# Minibinder design against a Lachnospiraceae MPN domain-containing protein

The target was an MPN domain-containing protein from Lachnospiraceae.

Target sequence: MRITTYKTELNQDNLNVLVKEKSCNCTGVETLNTPSLIAEMFNVVFRLNKQTEEYLYMIALDNKGKPLGVFEISHGMVNMTICNPREIFIKALLCGASGIVIAHNHPSGDTTPSKEDIESYNRLKEAGKLIGINVLDSVIVGNSYYSFHENGI

Starting binder sequence: SGRDRRRIERALRDVKYLLRQVNAAGDGSLAAQRENFQFRVRKYERILREDDADEIRALGEALRFGFGL

The predicted pose of the binder on its target:
Amino acid sequence: MRITTYKTELNQDNLNVLVKEKSCNCTGVETLNTPSLIAEMFNVVFRLNKQTEEYLYMIALDNKGKPLGVFEISHGMVNMTICNPREIFIKALLCGASGIVIAHNHPSGDTTPSKEDIESYNRLKEAGKLIGINVLDSVIVGNSYYSFHENGI
Amino acid sequence: SGRDRRRIERALRDVKYLLRQVNAAGDGSLAAQRENFQFRVRKYERILREDDADEIRALGEALRFGFGL
């Protein structure tokens, strides 16, 4: 399937706009509606399982679960408590997403979520439900993957 | 609170603006975005109209957290 990456920039009036960054085909991945295919896409397109730093991504989805785009939210952050939910929700708003999936890697290879990963996800998920932008899953990538949704979180 | 109500009113104004832009573009490929904006307009208008203090506070706090309003 075609994978398009976006970022946000300020225009001449200091308003946020979406800018297409790049696009490529990910052969062998036909949907982003299952955690294993999401993890495969991130490993093939972004080499997420091979990064030495922590990267946080967002997949924006429409109301039919079709991907609208992929956003790099942050990288090089050691402490996930600094993660700014506004960076996620502003991007989701601008592309009109009905749902999102977040993903990050553990460079150690261990995909066990930290307490902070779980608390952060639950706060984001609760706020999204009220706002009207559903947080559908969080996927951790390492030697394998861990889906919060698959594990009842 | 009055602050939470004003947050919702501001968010509603912003979503209505985005909905007008999508409608004016006349682009059928934006149907899913239009549906999300319409859903949020209906939801926020319902919450304001019903004037339930708990719903207003909950949505206001979510908008502050998610958008910094």
């Amino acid at each position: 399937m075609r994978i398009t990456t976006y970022k946000t920039e300020l225009n001449q009036d200091n308003l946020n706009v979406l800018v297409k960054e790049k696009s490529c085909n990910c052969t062998g991945v036909e949907t982003l509606n299952t955690p294993s295919l999401i993890a495969e896409m991130f490993n093939v397109v972004f080499r997420l399982n091979k990064q030495t730093e922590e990267y946080l991504y967002m997949i924006a989805l429409d109301n039919k679960g079709k991907p609208l785009g992929v956003f790099e939210i942050s990288h090089g952050m050691v402490n996930m408590t600094i993660c700014n939910p506004r960076e996620i929700f502003i991007k989701a708003l601008l592309c009109g997403a009905s749902g999102i999936v977040i993903a990050h890697n553990h460079p150690s290879g261990d995909t066990t979520p930290s307490k902070e990963d779980i608390e952060s996800y639950n706060r984001l998920k609760e706020a999204g439900k009220l706002i009207g932008i559903n947080v559908l899953d969080s996927v951790i990538v390492g030697n394998s993957y861990y889906s919060f949704h698959e594990n009842g979180i | 609170s009055g602050r939470d109500r004003r947050r919702i009113e501001r968010a509603l104004r912003d979503v209505k603006y985005l909905l007008r832009q999508v409608n004016a573009a006349g682009d059928g490929s934006l149907a899913a975005q239009r549906e999300n904006f319409q859903f949020r307009v209906r939801k926020y208008e319902r919450i304001l109209r019903e004037d339930d203090a708990d719903e207003i506070r909950a949505l206001g706090e979510a908008l502050r957290f998610g958008f910094g309003l």

All structures were computer-generated, and every effect on binding was predicted from them rather than measured.

Trial 1. With binder glycine 68 changed to histidine, the binder was predicted to hold the target far less firmly than the starting design, which remained the current lead. Gly68 sat in the loop after helix 3 and only grazed target Arg86. The variant could not be placed reliably on the target, perhaps because this loop needed glycine's small size or backbone freedom.

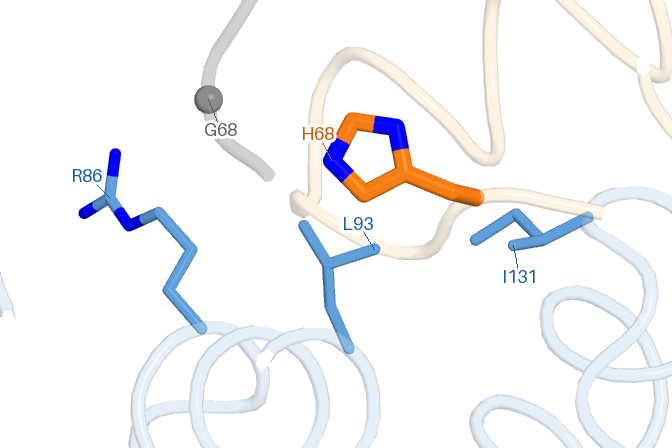
Glycine 68 to histidine on the earlier pose, with the old residue gray, the new one orange and target Arg86, Leu93 and Ile131 blue. Here and below, any dashes link polar atoms that lie close in one sampled model; the description keeps to bonds found in a majority of the models.

Trial 2. With phenylalanine 67 changed to tyrosine, computed binding came out much weaker than for the current lead. Phe67, on binder helix 3, had rested against target Phe89, Ile90, Leu93 and Ile131. No dependable complex emerged with tyrosine, whose hydroxyl may have been costly to bury among these nonpolar side chains.

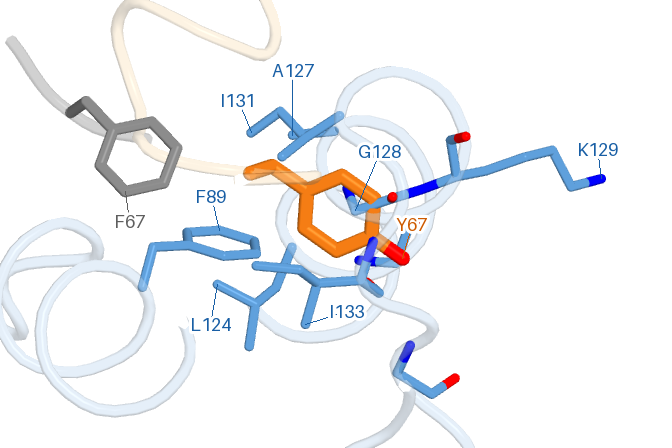
Phenylalanine 67 to tyrosine, overlaid on the earlier pose near target Phe89, Leu124 and Ile131.

Trial 3. The phenylalanine 67 to tryptophan variant seemed, in the prediction, to bind far less strongly than the current lead. Its position on the target was uncertain. Tryptophan is largely nonpolar, so the likelier difficulty was fitting its larger ring system between target Phe89 and Ile131.

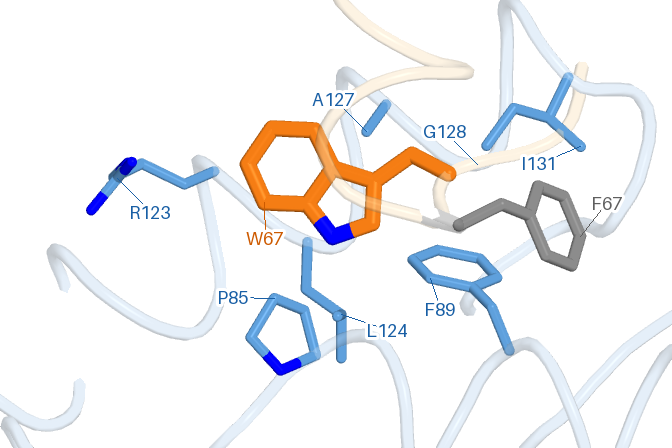
Phenylalanine 67 to tryptophan, overlaid on the earlier pose near target Pro85, Phe89 and Ile131.

Trial 4. With asparagine 36 changed to glutamate, alanine 62 to tyrosine and phenylalanine 65 to tryptophan, the modelled binder held the target much less firmly. Asn36, on binder helix 2, had touched target Ala97 and hydrogen-bonded to the Gly132 backbone. On helix 3, Ala62 had met target Ala127 and Leu130, while Phe65 had covered target Pro85, Arg123, Leu124 and Ala127. No clear binding mode remained, and the effects of added charge and bulk could not be separated.

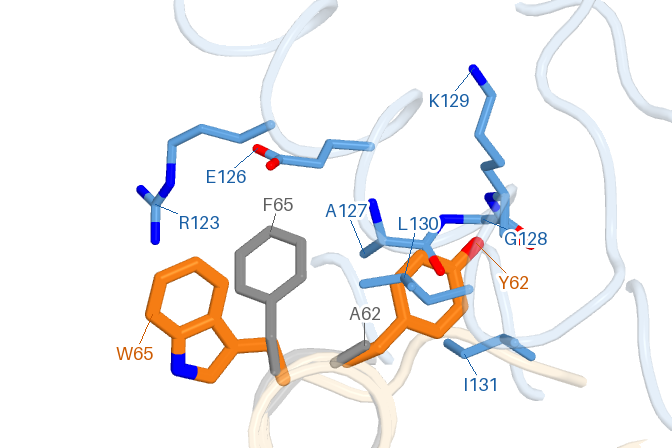
Phenylalanine 65 to tryptophan and alanine 62 to tyrosine, overlaid near target Arg123, Ala127 and Leu130.

Trial 5. With alanine 58 changed to glycine, predicted binding came out far weaker than for the current lead. The methyl group of binder Ala58 had leaned on target Leu130, and the variant lacked a reliable placement. Glycine removed that group and may also have loosened helix 3.

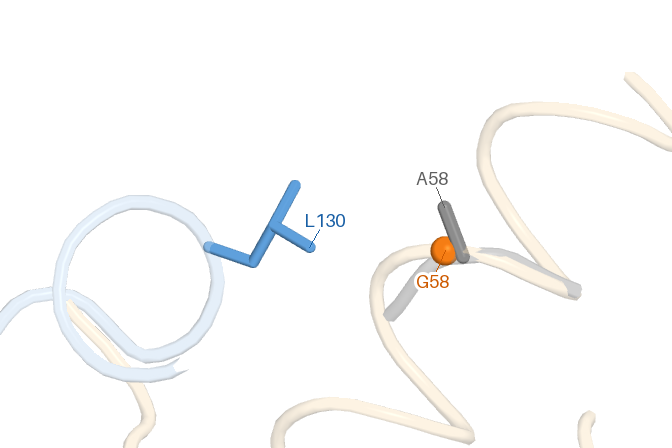
Alanine 58 to glycine, overlaid on the earlier pose beside target Leu130.

Trial 6. The variant combining alanine 32 to threonine, alanine 62 to arginine and phenylalanine 65 to asparagine was predicted to bind much less strongly than the current lead. Ala32, on binder helix 2, had touched target Asp62, and the other two residues had flanked target Ala127. No convincing complex formed. Crowding by arginine or loss of the aromatic ring were plausible causes, but no replacement was isolated.

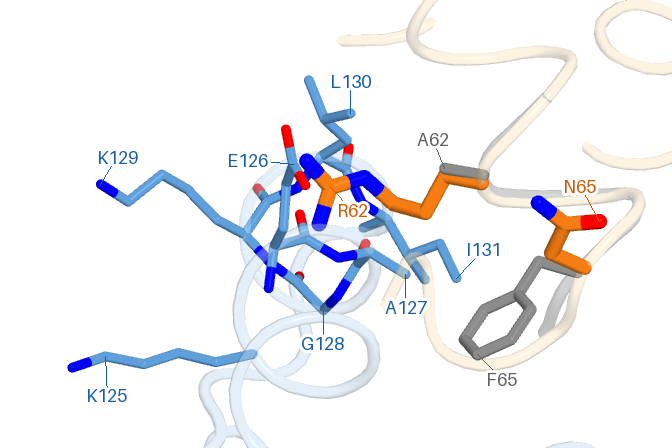
Phenylalanine 65 to asparagine and alanine 62 to arginine, overlaid near target Glu126, Ala127 and Leu130.

Trial 7. With alanine 62 changed to tyrosine alone, the binder was expected to hold the target far less firmly. The snug fit of binder Ala62 against target Ala127 and Leu130 gave way to an uncertain placement, suggesting too little room for a ring. This replacement could have been enough to account for trial 4, although that did not clear the other two.

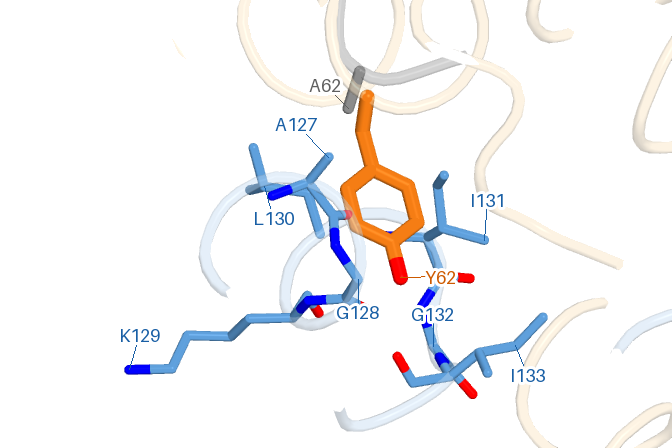
Alanine 62 to tyrosine, overlaid on the earlier pose near target Ala127, Leu130 and Ile131.

Trial 8. With leucine 18 changed to phenylalanine, leucine 63 to valine and phenylalanine 67 to tyrosine, computed binding came out much weaker than for the current lead. Binder Leu18 had reached from helix 1 to target Leu93, and binder Leu63 had brushed target Ile131. The variant had no well-defined bound position. Because Tyr67 alone had caused a large predicted loss, little could be learned about its companions.

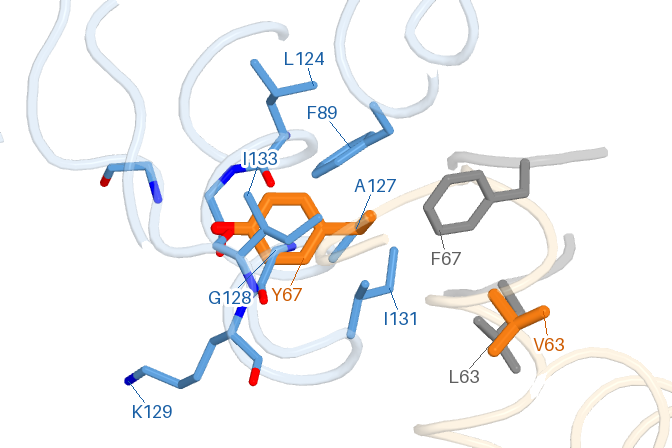
Phenylalanine 67 to tyrosine and leucine 63 to valine, overlaid near target Phe89, Ala127 and Ile131.

Trial 9. The alanine 32 to serine variant seemed, as modelled, to bind far less strongly than the current lead. Binder Ala32 had lain against target Asp62, whereas serine kept no consistent contact. Serine is more polar and less favorable in a helix, but one small lost contact hardly explained so large a drop.

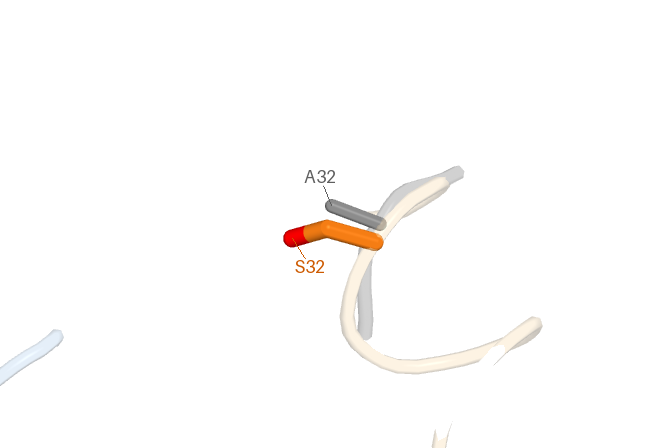
Alanine 32 to serine, with the old binder overlaid on the new pose and no target residue near enough to draw.

Trial 10. With glycine 66 changed to alanine, the binder was predicted to hold the target more firmly, and this variant became the current lead. Gly66, in binder helix 3, had only skimmed target Pro85, Arg86, Phe89 and Ile131. Alanine settled against Phe89 and formed a backbone-to-backbone hydrogen bond with Arg86. Its methyl group probably filled a small gap and steadied the helix. Elsewhere, binder Leu59 reached target Ile131, binder Asn36 met target Ser98, and binder Arg40 took over from Asn36 in bonding to the target Gly132 backbone.

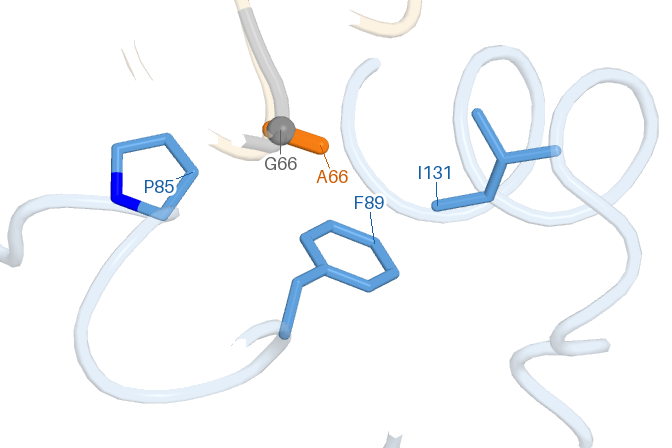
Glycine 66 to alanine, with target Pro85, Phe89 and Ile131.

Trial 11. With glutamine 33 changed to leucine, asparagine 36 to glutamate and leucine 63 to phenylalanine, predicted binding came out far weaker than for the current lead. Binder Gln33 and Asn36 had both touched target Gly96, and binder Leu63 had rested on target Ile131. The new complex was too uncertain to interpret. A negative charge near backbone carbonyls or crowding at Ile131 might have contributed.

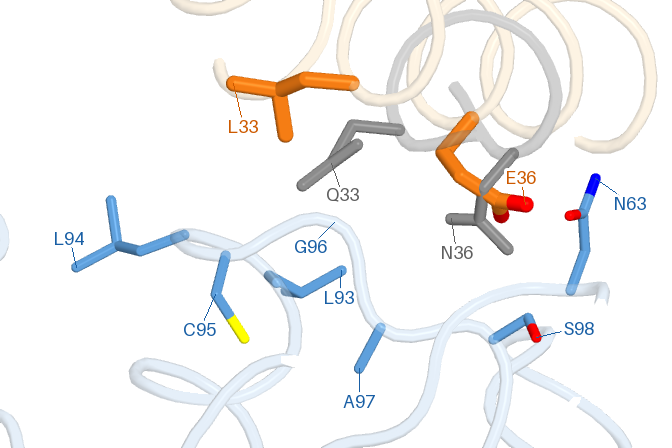
Asparagine 36 to glutamate and glutamine 33 to leucine, with target Cys95, Gly96, Ala97 and Ser98.

Trial 12. The phenylalanine 67 to leucine variant seemed, by computation, to bind about as strongly as the current lead, which was kept. Leucine preserved the contacts with target Phe89, Ile90 and Leu93 but not Ile131, suggesting that this patch needed a fitting nonpolar group more than an aromatic one. Among other shifts, binder Leu18 moved from target Leu93 to Leu94, and binder Tyr17 met target Leu15.

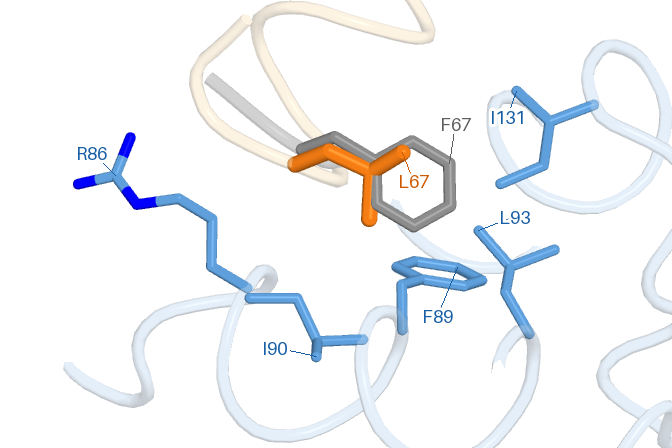
Phenylalanine 67 to leucine, with target Phe89, Ile90, Leu93 and Ile131.

Trial 13. With alanine 66 changed to leucine, the modelled binder held the target much less firmly. Binder Ala66 had fitted against target Phe89 and bonded to the Arg86 backbone, but leucine gave no trustworthy arrangement. Together with trial 10, this suggested a space that suited a methyl group and could not take a large branched chain.

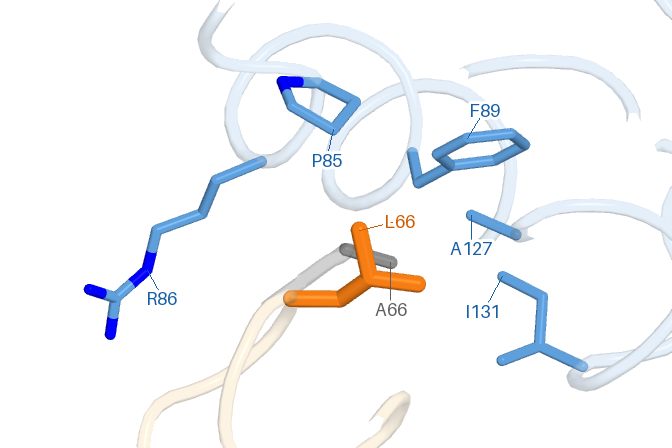
Alanine 66 to leucine, with target Pro85, Arg86 and Phe89.

Trial 14. With asparagine 36 changed to methionine, phenylalanine 37 to arginine and leucine 59 to alanine, computed binding came out far weaker than for the current lead. Binder Asn36 had contacted target Gly96 and Ser98, binder Phe37 had covered target Leu93 and Gly96, and binder Leu59 had met target Ile131. The variant found no settled position. Loss of an amide, a new charge beside Leu93 and reduced nonpolar packing could each have played a part.

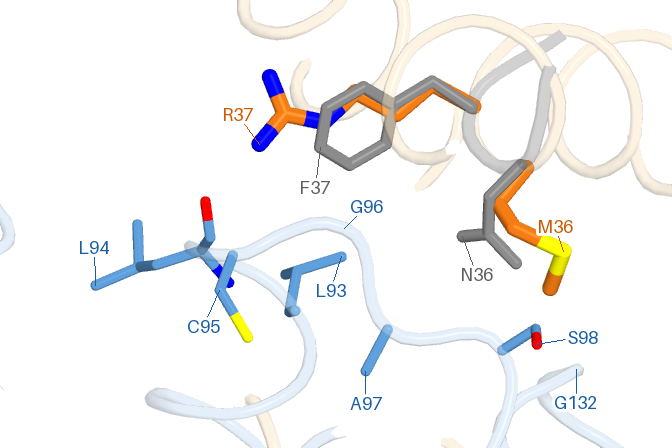
Asparagine 36 to methionine and phenylalanine 37 to arginine, overlaid near target Leu93, Gly96 and Ser98.

Trial 15. The phenylalanine 37 to tyrosine variant was predicted to bind far more strongly than the current lead and took its place, carrying Ala66 forward. Tyr37, on binder helix 2, kept the ring contact with target Leu93 and added a hydrogen bond to that residue's backbone, though it no longer lay against Gly96. The hydroxyl may have helped by finding a polar partner at the edge of the nonpolar patch. Binder Gln33 also gained a hydrogen bond to the target Leu94 backbone and contact with Cys95, while binder Arg40 lost its bond to target Gly132.

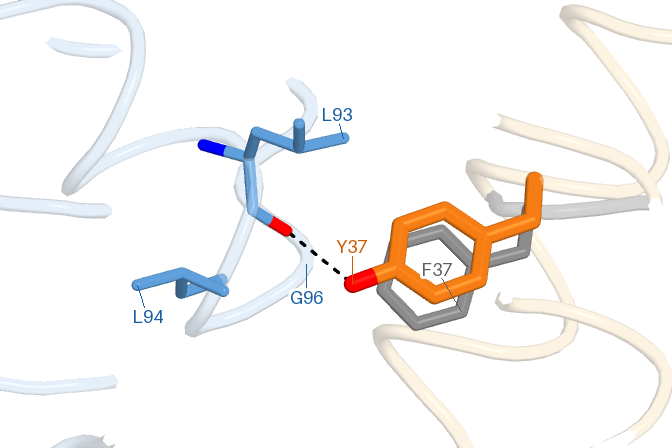
Phenylalanine 37 to tyrosine, with target Leu93, Leu94 and Gly96.

Trial 16. With asparagine 36 changed to glutamine, arginine 40 to glutamine and phenylalanine 67 to leucine, the binder was expected to hold the target more firmly, and all three replacements entered the current lead. In the preceding design, binder Asn36 had touched target Gly96 and hydrogen-bonded to the Ala97 and Gly132 backbones. The longer Gln36 kept these interactions and added packing against Ala97 and Ser98. Binder Gln40 preserved arginine's bond to the target Ile131 backbone without the charge, and binder Leu67 sat as in trial 12. Binder Tyr37 gained a bond to the target Gly96 backbone, while binder Gln33 lost its bond to target Leu94. Leu67 had been neutral earlier, which hinted at the glutamines, but neither was tested alone.

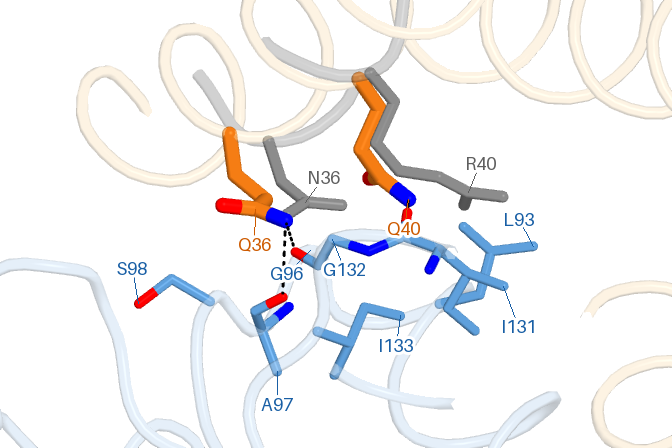
Asparagine 36 to glutamine and arginine 40 to glutamine, with target Ala97, Ser98, Ile131 and Gly132.

Trial 17. With isoleucine 56 changed to valine, predicted binding came out about equal to that of the current lead, and the replacement was not kept. Neither side chain made lasting contact with the target from this helix 3 position, which probably explained the tolerance. A new hydrogen bond from binder Lys43 to the target Lys129 backbone brought no evident benefit.

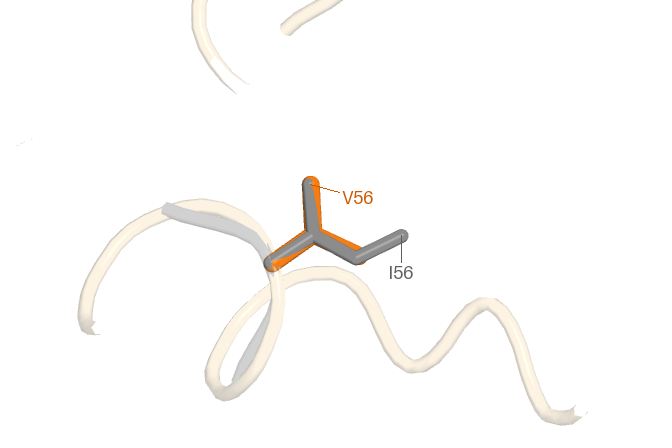
Isoleucine 56 to valine, with no target residue near enough to draw.

Trial 18. The tyrosine 37 to histidine variant seemed, in the prediction, to bind about as strongly as the current lead, which stayed unchanged. Binder Tyr37 had pressed against target Leu93 and Gly96 and hydrogen-bonded to the backbones of Leu93, Leu94 and Gly96. Histidine made only glancing contact with Leu93 and Gly96, while binder Leu18 picked up target Leu94. The contacts did not explain the even result, which cautioned against crediting the gain in trial 15 to hydrogen bonding alone.

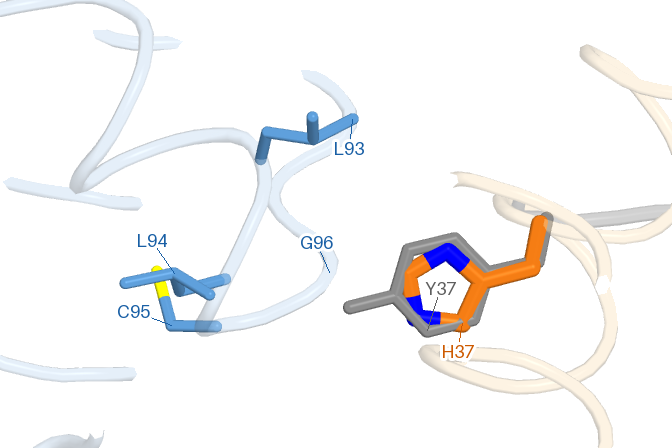
Tyrosine 37 to histidine, with target Leu93, Leu94, Cys95 and Gly96.

The best design overall came from trial 16 and was predicted to bind far more strongly than the starting design. It carried asparagine 36 to glutamine, phenylalanine 37 to tyrosine, arginine 40 to glutamine, glycine 66 to alanine and phenylalanine 67 to leucine.

Final binder sequence: SGRDRRRIERALRDVKYLLRQVNAAGDGSLAAQREQYQFQVRKYERILREDDADEIRALGEALRFALGL

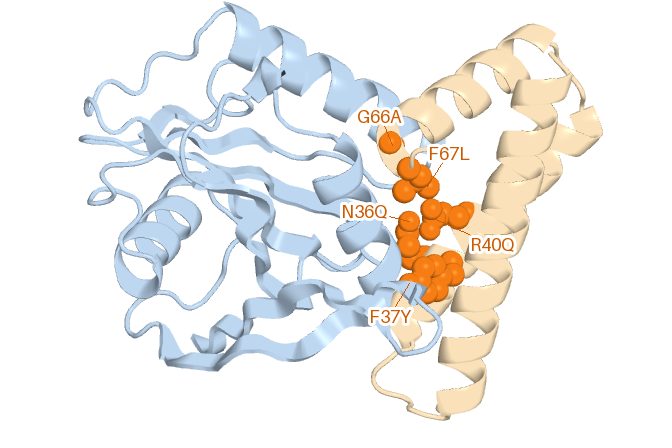
The whole final complex, with the target pale blue, the binder pale orange and the side chains that differ from the start as orange spheres.

Overall, the predictions favored a closely fitted nonpolar face on binder helix 3, set against the target helices bearing Phe89, Leu93, Ala127, Leu130 and Ile131. They preferred alanine at binder positions 58, 62 and 66, and phenylalanine or leucine at 67. Binder Leu59, Leu63 and Phe65 completed that face, although they were only ever replaced in combinations. On helix 2, the predictions favored uncharged polar groups near the target backbone at Leu93 to Ala97 and Ile131 to Gly132: tyrosine at binder position 37, with histidine about equal, and glutamines at 36 and 40, supported only as part of a joint change. They disfavored large side chains at binder positions 62 and 66, tyrosine or tryptophan at 67, glycine at 58, histidine in place of Gly68 and serine in place of Ala32.